User: Which surface of the Clostridia nucleotidyltransferase domain protein does this nanobody cover?

Target: MDKERPDIQAIIEQFADALKNQGIQIDKIILFGSQARGDAREDSDIDLLVVSSDFAQMPLYRRYEVLGKALARVMQPIEPLACTPEEVQVEKLSKASFLYDVLARQKTVEYRL

Starting nanobody: QVQLQESGGGLVQPGGSLRLSCAASGYTGPFFLSNWVRQAPGEGREWVSGIREASGSTYYADSVKGRFTIARDNVKNTLYLLMDSLKSDDTAVYYCARERFVGGGFSLHTYWGQGTQVTVSS

Structure prediction before any mutation:
């Protein structure tokens, strides 16, 4: 008898809704890390890249204030990063960067919400 | 002026361990994302590991997962990389790359150390 896994899509949708309620239009959310690989444990973090052109209009600390409010509402072990569409253009990223590793080398799952 | 200095490299046999350190001077506040990057002879630079300093969340390249541990000492503002189960492919110059908010919080600037050599050979 297979045990049902947590519904990662439902969690991502709840987080996206919490961002939308703050006026953030989401271009996409990219899942990476253990949840994307399929080797997550029960306590594993949910690693997300949140891509929004609205983030271009604010200083970086404001991006993380917005993410923090959404985290407080959803209460799941989400580890979000805030990016603009320009910041996730792989061809412009240094191959020595963390974000390049995520986007070009790791397994990811995109969600368009 | 922010300066980063790596230390702790050396020669070690396969299966051995090393601890790298990255000390910061000229800035006492937290960095945003702190990373280890390595460059093997004749190769490009490869991201190895990172830590989000505010949350403590850690990330690893697949090639080092389970063998390397990144950590930060909040008091000393020092970044560490504990390397266990070293293999010959881990031979490289290891660089500290730490990001700090600049421009009133609108952009990030990445500071680089000079590197420390790690050589894994029998």
């Amino acid at each position: 008898m297979d045990k049902e896994r947590p519904d990662i899509q439902a969690i991502i949708e709840q987080f996206a809704d919490a961002l939308k309620n703050q006026g953030i239009q989401i271009d996409k959310i990219i899942l990476f890390g253990s949840q994307a690989r399929g080797d997550a444990r029960e306590d594993s973090d949910i690693d997300l890249l949140v891509v929004s052109s609205d983030f271009a209009q604010m200083p970086l600390y404001r991006r993380y204030e917005v993410l923090g409010k959404a985290l407080a509402r959803v209460m799941q072990p989400i580890e979000p990063l805030a990016c603009t569409p320009e910041e996730v253009q792989v061809e412009k990223l240094s191959k020595a960067s963390f974000l390049y590793d995520v986007l070009a080398r790791q397994k990811t799952v995109e969600y368009r919400l | 002026q922010v300066q980063l200095q790596e230390s702790g490299g050396g020669l070690v046999q396969p299966g051995g361990s090393l601890r790298l350190s990255c000390a910061a001077s000229g800035y006492t506040g937290p960095f945003f994302l702190s990373n280890w990057v390595r460059q093997a002879p004749g190769e490009g630079r490869e991201w190895v590991s990172g830590i989000r300093e505010a949350s403590g969340s850690t990330y690893y390249a697949d090639s080092v997962k389970g063998r390397f541990t990144i950590a930060r000492d909040n008091v000393k503002n020092t970044l560490y990389l504990l390397m266990d189960s070293l293999k010959s492919d881990d031979t490289a110059v290891y660089y500290c790359a730490r990001e700090r908010f600049v421009g009133g919080g609108f952009s990030l600037h990445t500071y680089w150390g000079q590197g420390t050599q790690v050589t894994v050979s029998s």

Model: It covers the target's acidic Glu79, a patch around Phe98, and a stretch from Pro59 to Tyr64. All structures and binding shifts here are predicted, not measured. Numbering is sequential along each chain, not an antibody scheme. Changed residues are the binder's; the partners they touch are the target's.

User: Would Phe32→Ile + Ser55→Met + Tyr59→Leu tighten or loosen the modelled grip?

Model: Binder Phe32 rests against Tyr64, Ser55 grazes Glu79, and Tyr59 meets the target's Phe32 and Phe98. The predicted grip loosens sharply. No reliable pose emerges, perhaps because two aromatic contacts disappear.

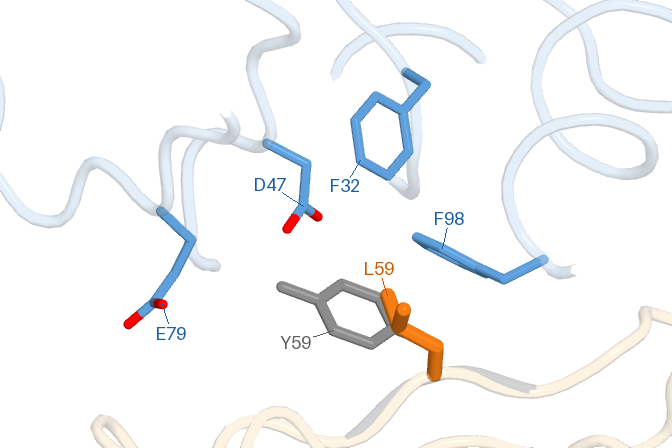
Tyr59→Leu, old side chain gray and new orange, with target Phe32 and Phe98 in blue. The close-ups each come from a single predicted structure, whose polar contacts are dashed; the discussion ignores those that don't recur across predictions.

User: Is Phe32→Asn + Phe106→Arg predicted to bind better or worse than the start?

Model: The two rings touch Tyr64 and Pro59, respectively. Predicted binding is better, making this the current lead. Asn32 only brushes Tyr64, while Arg106 keeps Pro59 and takes over binder Gly105's backbone hydrogen bond to Leu60. New packing, including binder Val37 against Ala96, may contribute.

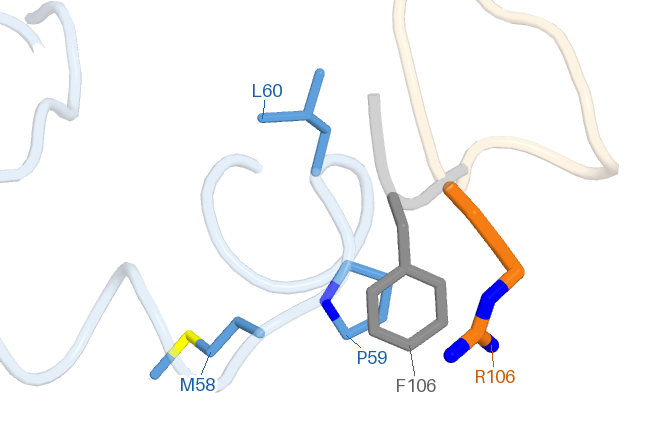
Phe106→Arg beside target Pro59 and Leu60.

User: Predict how Ser55→Asn + Ser57→Tyr + Tyr59→Trp affects complex formation.

Model: These CDR2 residues hydrogen-bond to the acidic cluster of Asp45, Asp47 and Glu79. Formation is predicted to be strongly disfavoured. No convincing pose remains, suggesting the larger rings crowd this patch.

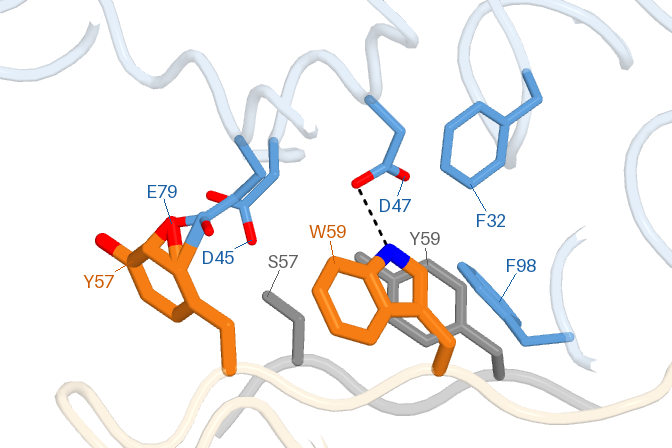
Tyr59→Trp + Ser57→Tyr near target Asp45, Asp47 and Glu79.

User: Tell me if Arg52→Gly + Phe101→Tyr + Arg106→Leu compromises computed binding.

Model: Arg52 salt-bridges Glu79, Phe101 touches Leu60 and Tyr64, and Arg106 meets Pro59. Yes, predicted binding suffers. The pose shifts, putting Tyr101 on Phe98 and Leu106 on Tyr64, Leu67 and Pro80, plausibly because glycine cannot replace arginine's anchor.

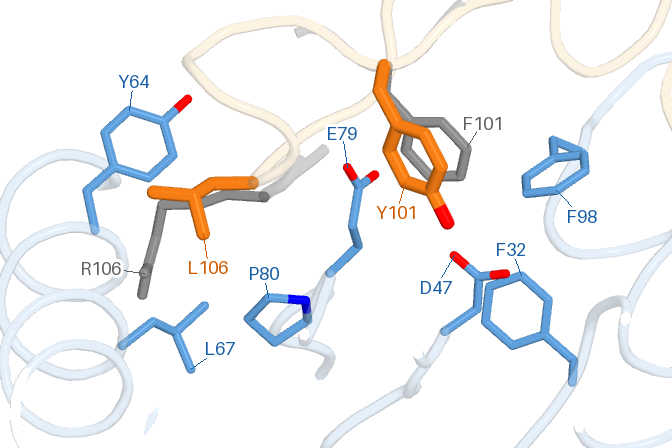
Arg106→Leu + Phe101→Tyr with target Tyr64, Leu67 and Phe98.

User: Would Asn32→Phe + Ala54→Lys + Arg106→Tyr tighten or loosen the modelled hold?

Model: Asn32 skims Tyr64, Ala54 has no stable partner, and Arg106 contacts Pro59 and Leu60. Tighten it, by prediction, so this becomes the current lead. Phe32 packs against Tyr64 and Leu81, possibly burying more hydrophobic surface. Tyr106 keeps Pro59, and Lys54 stays free.

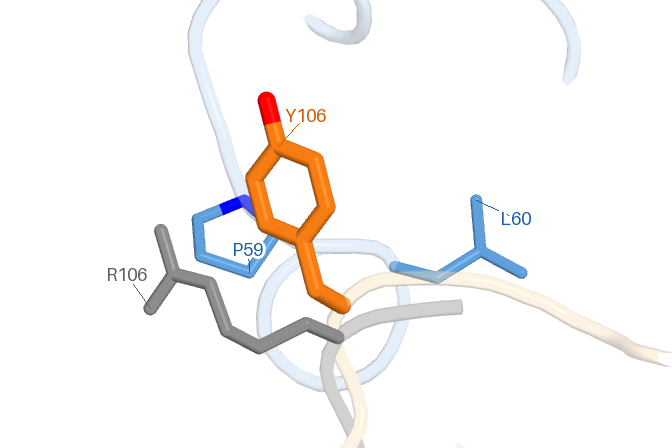
Arg106→Tyr beside target Pro59 and Leu60.

User: Is Ser57→Asn + Gly105→Glu + Leu108→Tyr expected to bind better or worse?

Model: Ser57 hydrogen-bonds to Asp45 and Glu79, Gly105 to Tyr61's backbone, and Leu108 grazes Leu60. Predicted binding is much worse. Asn57 keeps both bonds, Glu105 bonds to Leu60's backbone, and Tyr108 to Tyr64, so the contacts don't explain the drop.

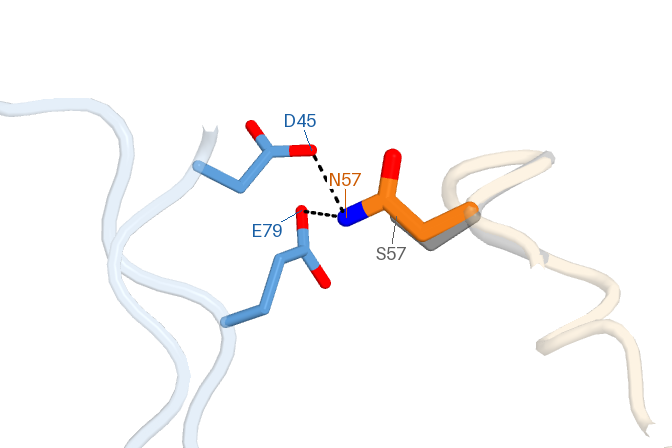
Ser57→Asn with target Asp45 and Glu79.

User: What would Leu33→Arg + Tyr59→Phe + Ser107→Arg do to complex formation?

Model: Leu33 and Tyr59 lie against Phe98, Tyr59 hydrogen-bonds to Asp47, and Ser107 brushes Leu60. Formation is predicted to be heavily disfavoured, with no dependable pose. Charges beside hydrophobic residues and the missing hydroxyl could both matter.

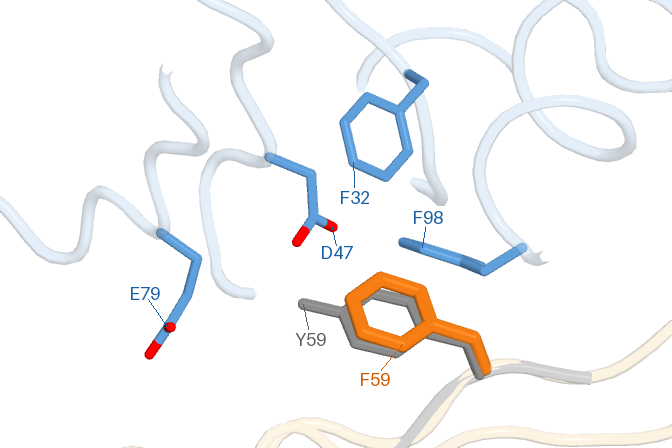
Tyr59→Phe near target Asp47 and Phe98.

User: Does Phe101→Ile + Val102→Ser + Ser107→Glu compromise modelled binding?

Model: In CDR3, Phe101 touches Leu60 and Tyr64, Val102 lacks a lasting partner, and Ser107 skims Leu60. No, predicted binding strengthens, and this mutant becomes the current lead. Ile101 and Ser102 hold nothing steadily and Glu107 only grazes Leu60, leaving the gain unexplained.

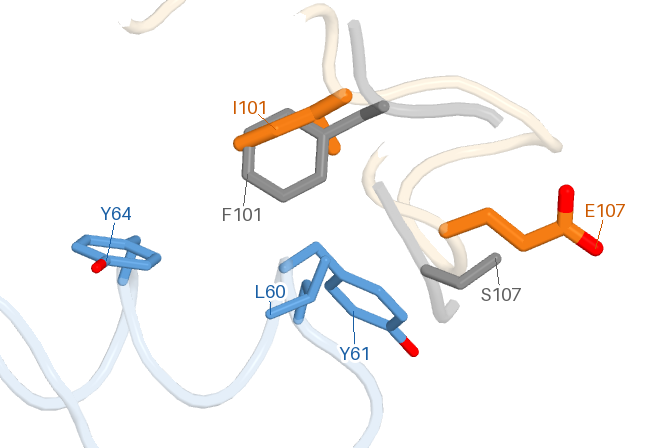
Phe101→Ile + Ser107→Glu near target Leu60 and Tyr64.

User: Would Tyr106→Phe tighten or loosen the predicted grip?

Model: Tyr106 rests on Pro59. The modelled grip loosens. Phe106 keeps that contact, but binder Trp47 loses a backbone bond to Lys95 and binder Leu108 stops packing against Leu60, suggesting an indirect effect.

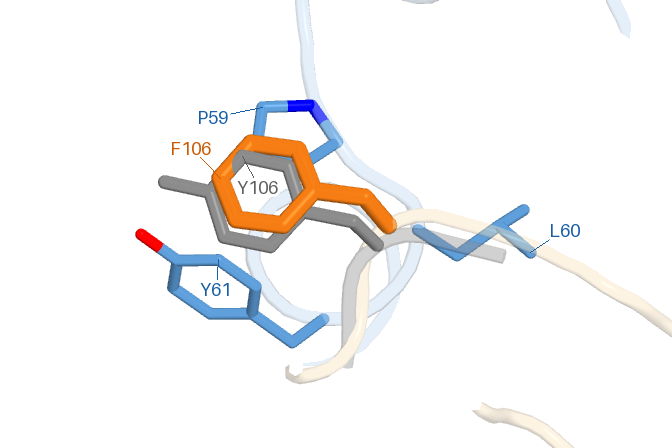
Tyr106→Phe beside target Pro59 and Leu60.

User: Is Tyr59→His + Tyr106→Ile + Leu108→Val predicted to bind better or worse than the current lead?

Model: Tyr59 engages the target's Phe32, Asp47 and Phe98; Tyr106 meets Pro59, and Leu108 meets Leu60. Far worse, by prediction. Ile106 and Val108 keep their partners, but His59 retains only Phe98 and binder Ser57 loses its Asp45 bond, so the damage probably lies in CDR2.

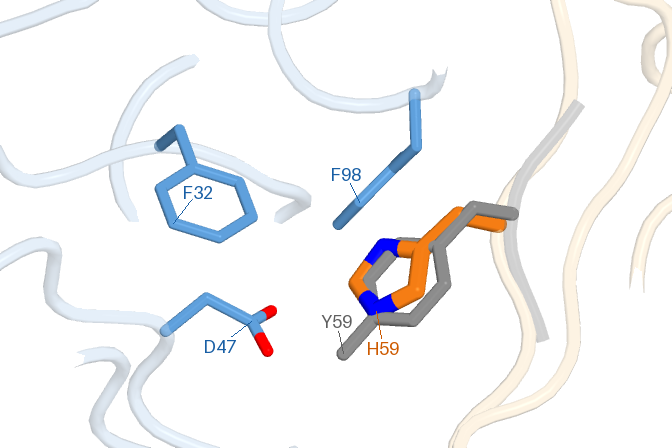
Tyr59→His with target Phe32, Asp47 and Phe98.

User: Predict the effect of Arg52→Lys + Tyr59→Arg + Leu108→Asp on complex formation.

Model: Arg52 holds Glu79, Pro80 and Leu81, Tyr59 its aromatic patch, and Leu108 touches Leu60. Formation is predicted to be greatly disfavoured, without a trustworthy pose. Lysine may miss arginine's multiple hydrogen bonds, while the other changes put charge on hydrophobic surfaces.

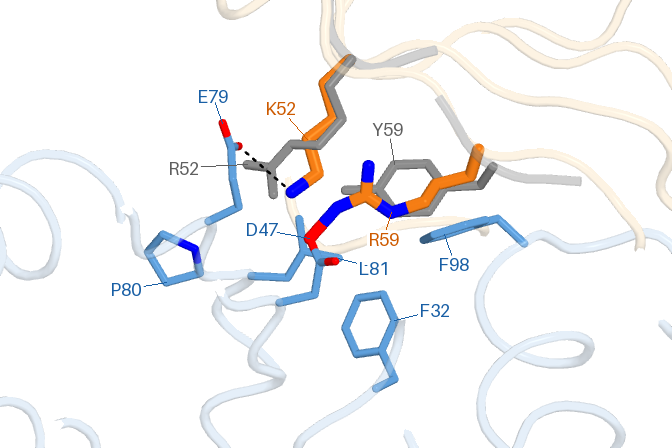
Tyr59→Arg + Arg52→Lys near target Glu79, Pro80 and Phe98.

User: Tell me if Phe32→Trp is expected to compromise binding.

Model: This CDR1 ring sits against Tyr64 and Leu81. Yes, predicted binding falls steeply. Trp32 keeps only Tyr64, suggesting its double ring is too bulky to settle against both.

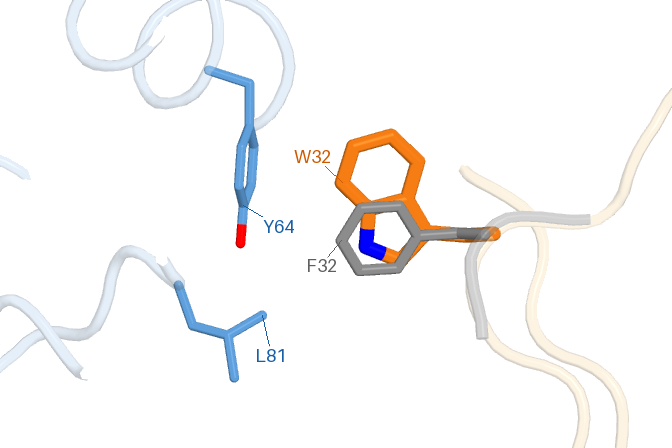
Phe32→Trp with target Tyr64 and Leu81.

User: Would Phe32→Arg + Arg52→Trp tighten or loosen the computed hold?

Model: Binder Phe32 covers Tyr64 and Leu81, and Arg52 pairs with Glu79. The predicted hold loosens drastically. No clear pose forms, probably because the swaps remove both hydrophobic packing and a salt bridge.

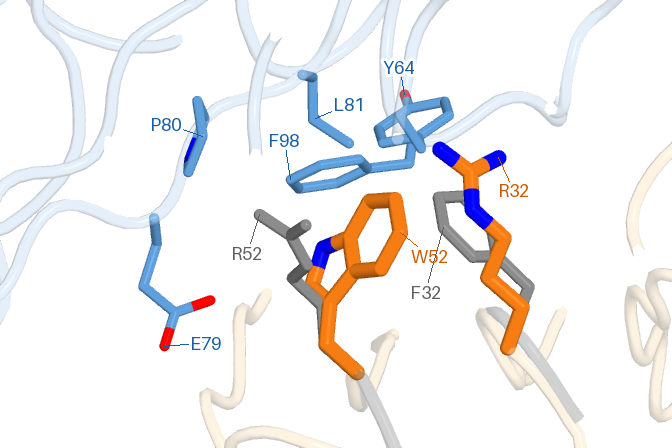
Arg52→Trp + Phe32→Arg near target Tyr64, Glu79 and Leu81.

User: Would Ser57→Ile + Tyr59→Lys + Leu108→Met be predicted to bind better or worse?

Model: Ser57 bonds to Asp45, Tyr59 to Asp47, and Leu108 leans on Leu60. Expected binding is far worse, and the pose is uncertain. Losing two hydroxyls and a ring from CDR2 is a plausible cause.

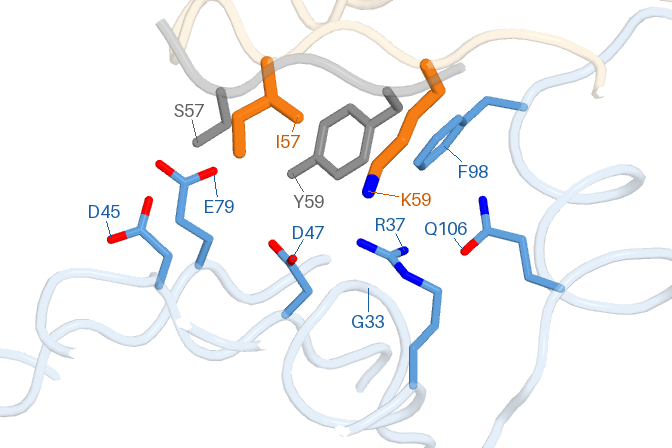
Tyr59→Lys + Ser57→Ile near target Asp45, Asp47 and Phe98.

User: How would Lys54→Ala + Tyr106→Leu affect complex formation?

Model: Lys54 has no regular partner, and Tyr106 touches Pro59. Formation is predicted to be essentially unaffected, so the current lead stays. Ala54 is also free, while Leu106 reaches Pro59 and Tyr61, apparently standing in for the ring.

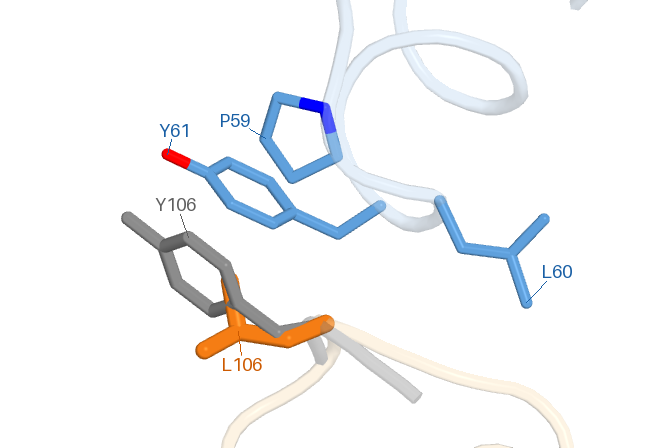
Tyr106→Leu beside target Pro59 and Tyr61.

User: Does Tyr59→Phe + Gly104→Asp + Leu108→Ile compromise predicted binding?

Model: Tyr59 hydrogen-bonds to Asp47, Gly104 brushes Tyr61, and Leu108 meets Leu60. Yes, computed binding weakens. Phe59 keeps its aromatic neighbours, Ile108 keeps Leu60, and Asp104 has no firm contact. Losing the hydroxyl's bond and binder Phe32's contact with Tyr64 may outweigh a new salt bridge from binder Arg52 to Asp47.

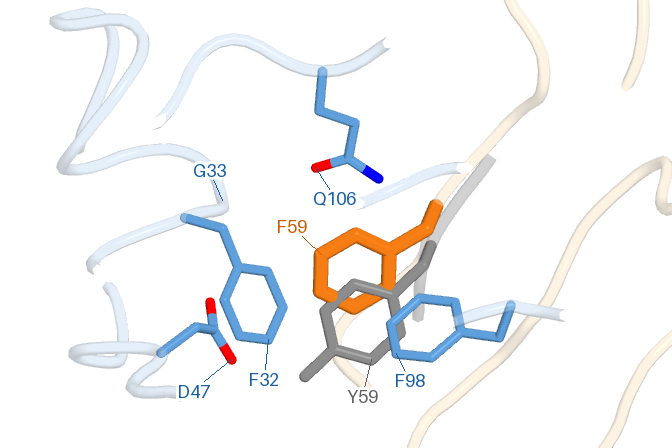
Tyr59→Phe with target Phe32, Asp47 and Phe98.

User: Would Ser57→Lys tighten or loosen the modelled grip?

Model: Ser57 hydrogen-bonds to Asp45. The predicted grip tightens, and this mutant becomes the current lead. Lys57 salt-bridges Asp45 and Asp47 and lies against Glu79; its reach and positive charge likely suit this acidic cluster.

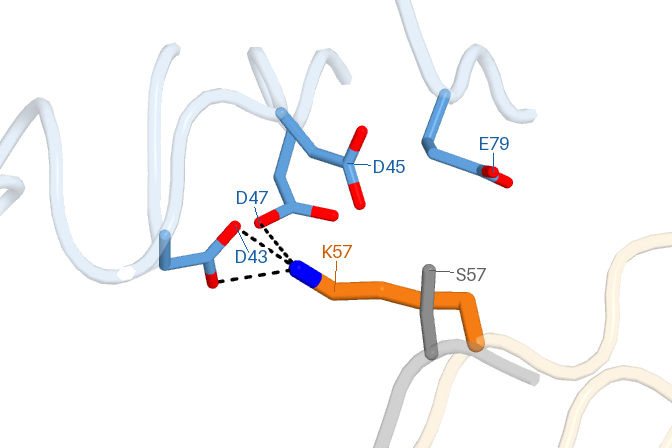
Ser57→Lys with target Asp45, Asp47 and Glu79.

User: Is the Tyr59→Arg mutant expected to bind better or worse?

Model: Tyr59 bonds to Asp47 and nestles against the target's Phe32 and Phe98. Predicted binding is much worse, with no credible pose. Even beside an acid, positive charge seemingly cannot replace the ring and hydroxyl.

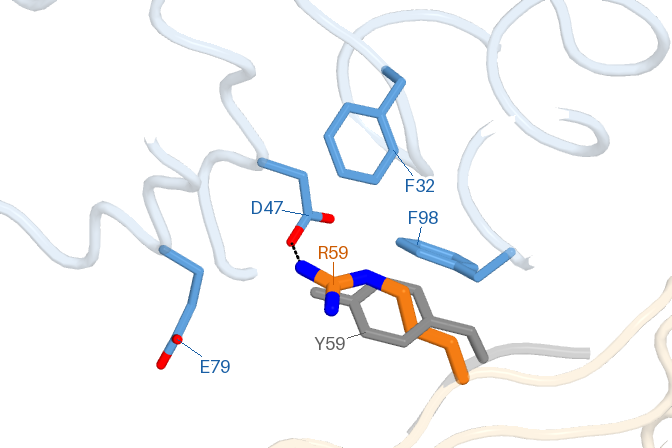
Tyr59→Arg near target Phe32, Asp47 and Phe98.

User: Which design comes out best?

Model: The one carrying Ala54→Lys + Ser57→Lys + Phe101→Ile + Val102→Ser + Phe106→Tyr + Ser107→Glu. It has a confidently modelled interface and is predicted to bind far better than the start.

Final nanobody: QVQLQESGGGLVQPGGSLRLSCAASGYTGPFFLSNWVRQAPGEGREWVSGIREKSGKTYYADSVKGRFTIARDNVKNTLYLLMDSLKSDDTAVYYCARERISGGGYELHTYWGQGTQVTVSS

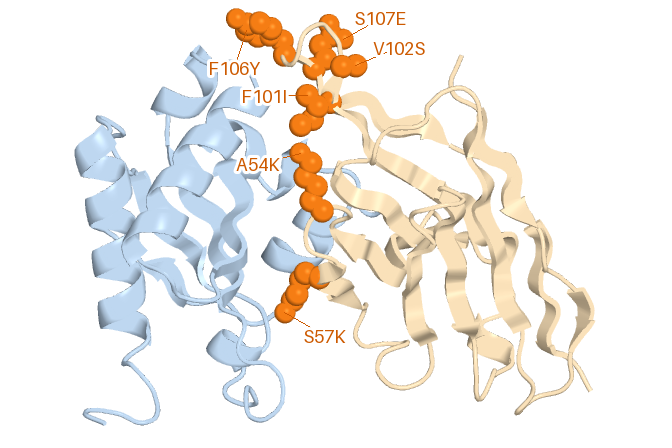
The final complex, target pale blue and binder pale orange, with side chains that differ from the start as orange spheres.

User: What does this target want from a binder?

Model: The predictions favour positive charge facing its acids: binder Arg52 on Glu79, and Lys57 on Asp45 and Asp47. They favour tyrosine at binder position 59, combining aromatic packing with a hydrogen bond, and phenylalanine over tryptophan at 32. Binder Leu33, Val37 and Trp47 cover the target's Ala96 to Phe98, while Tyr106 covers Pro59, where leucine also appears acceptable.

They argue against replacing binder Tyr59 or Arg52, although the latter only changes alongside other residues. Binder positions 54, 101, 102 and 107 look more permissive.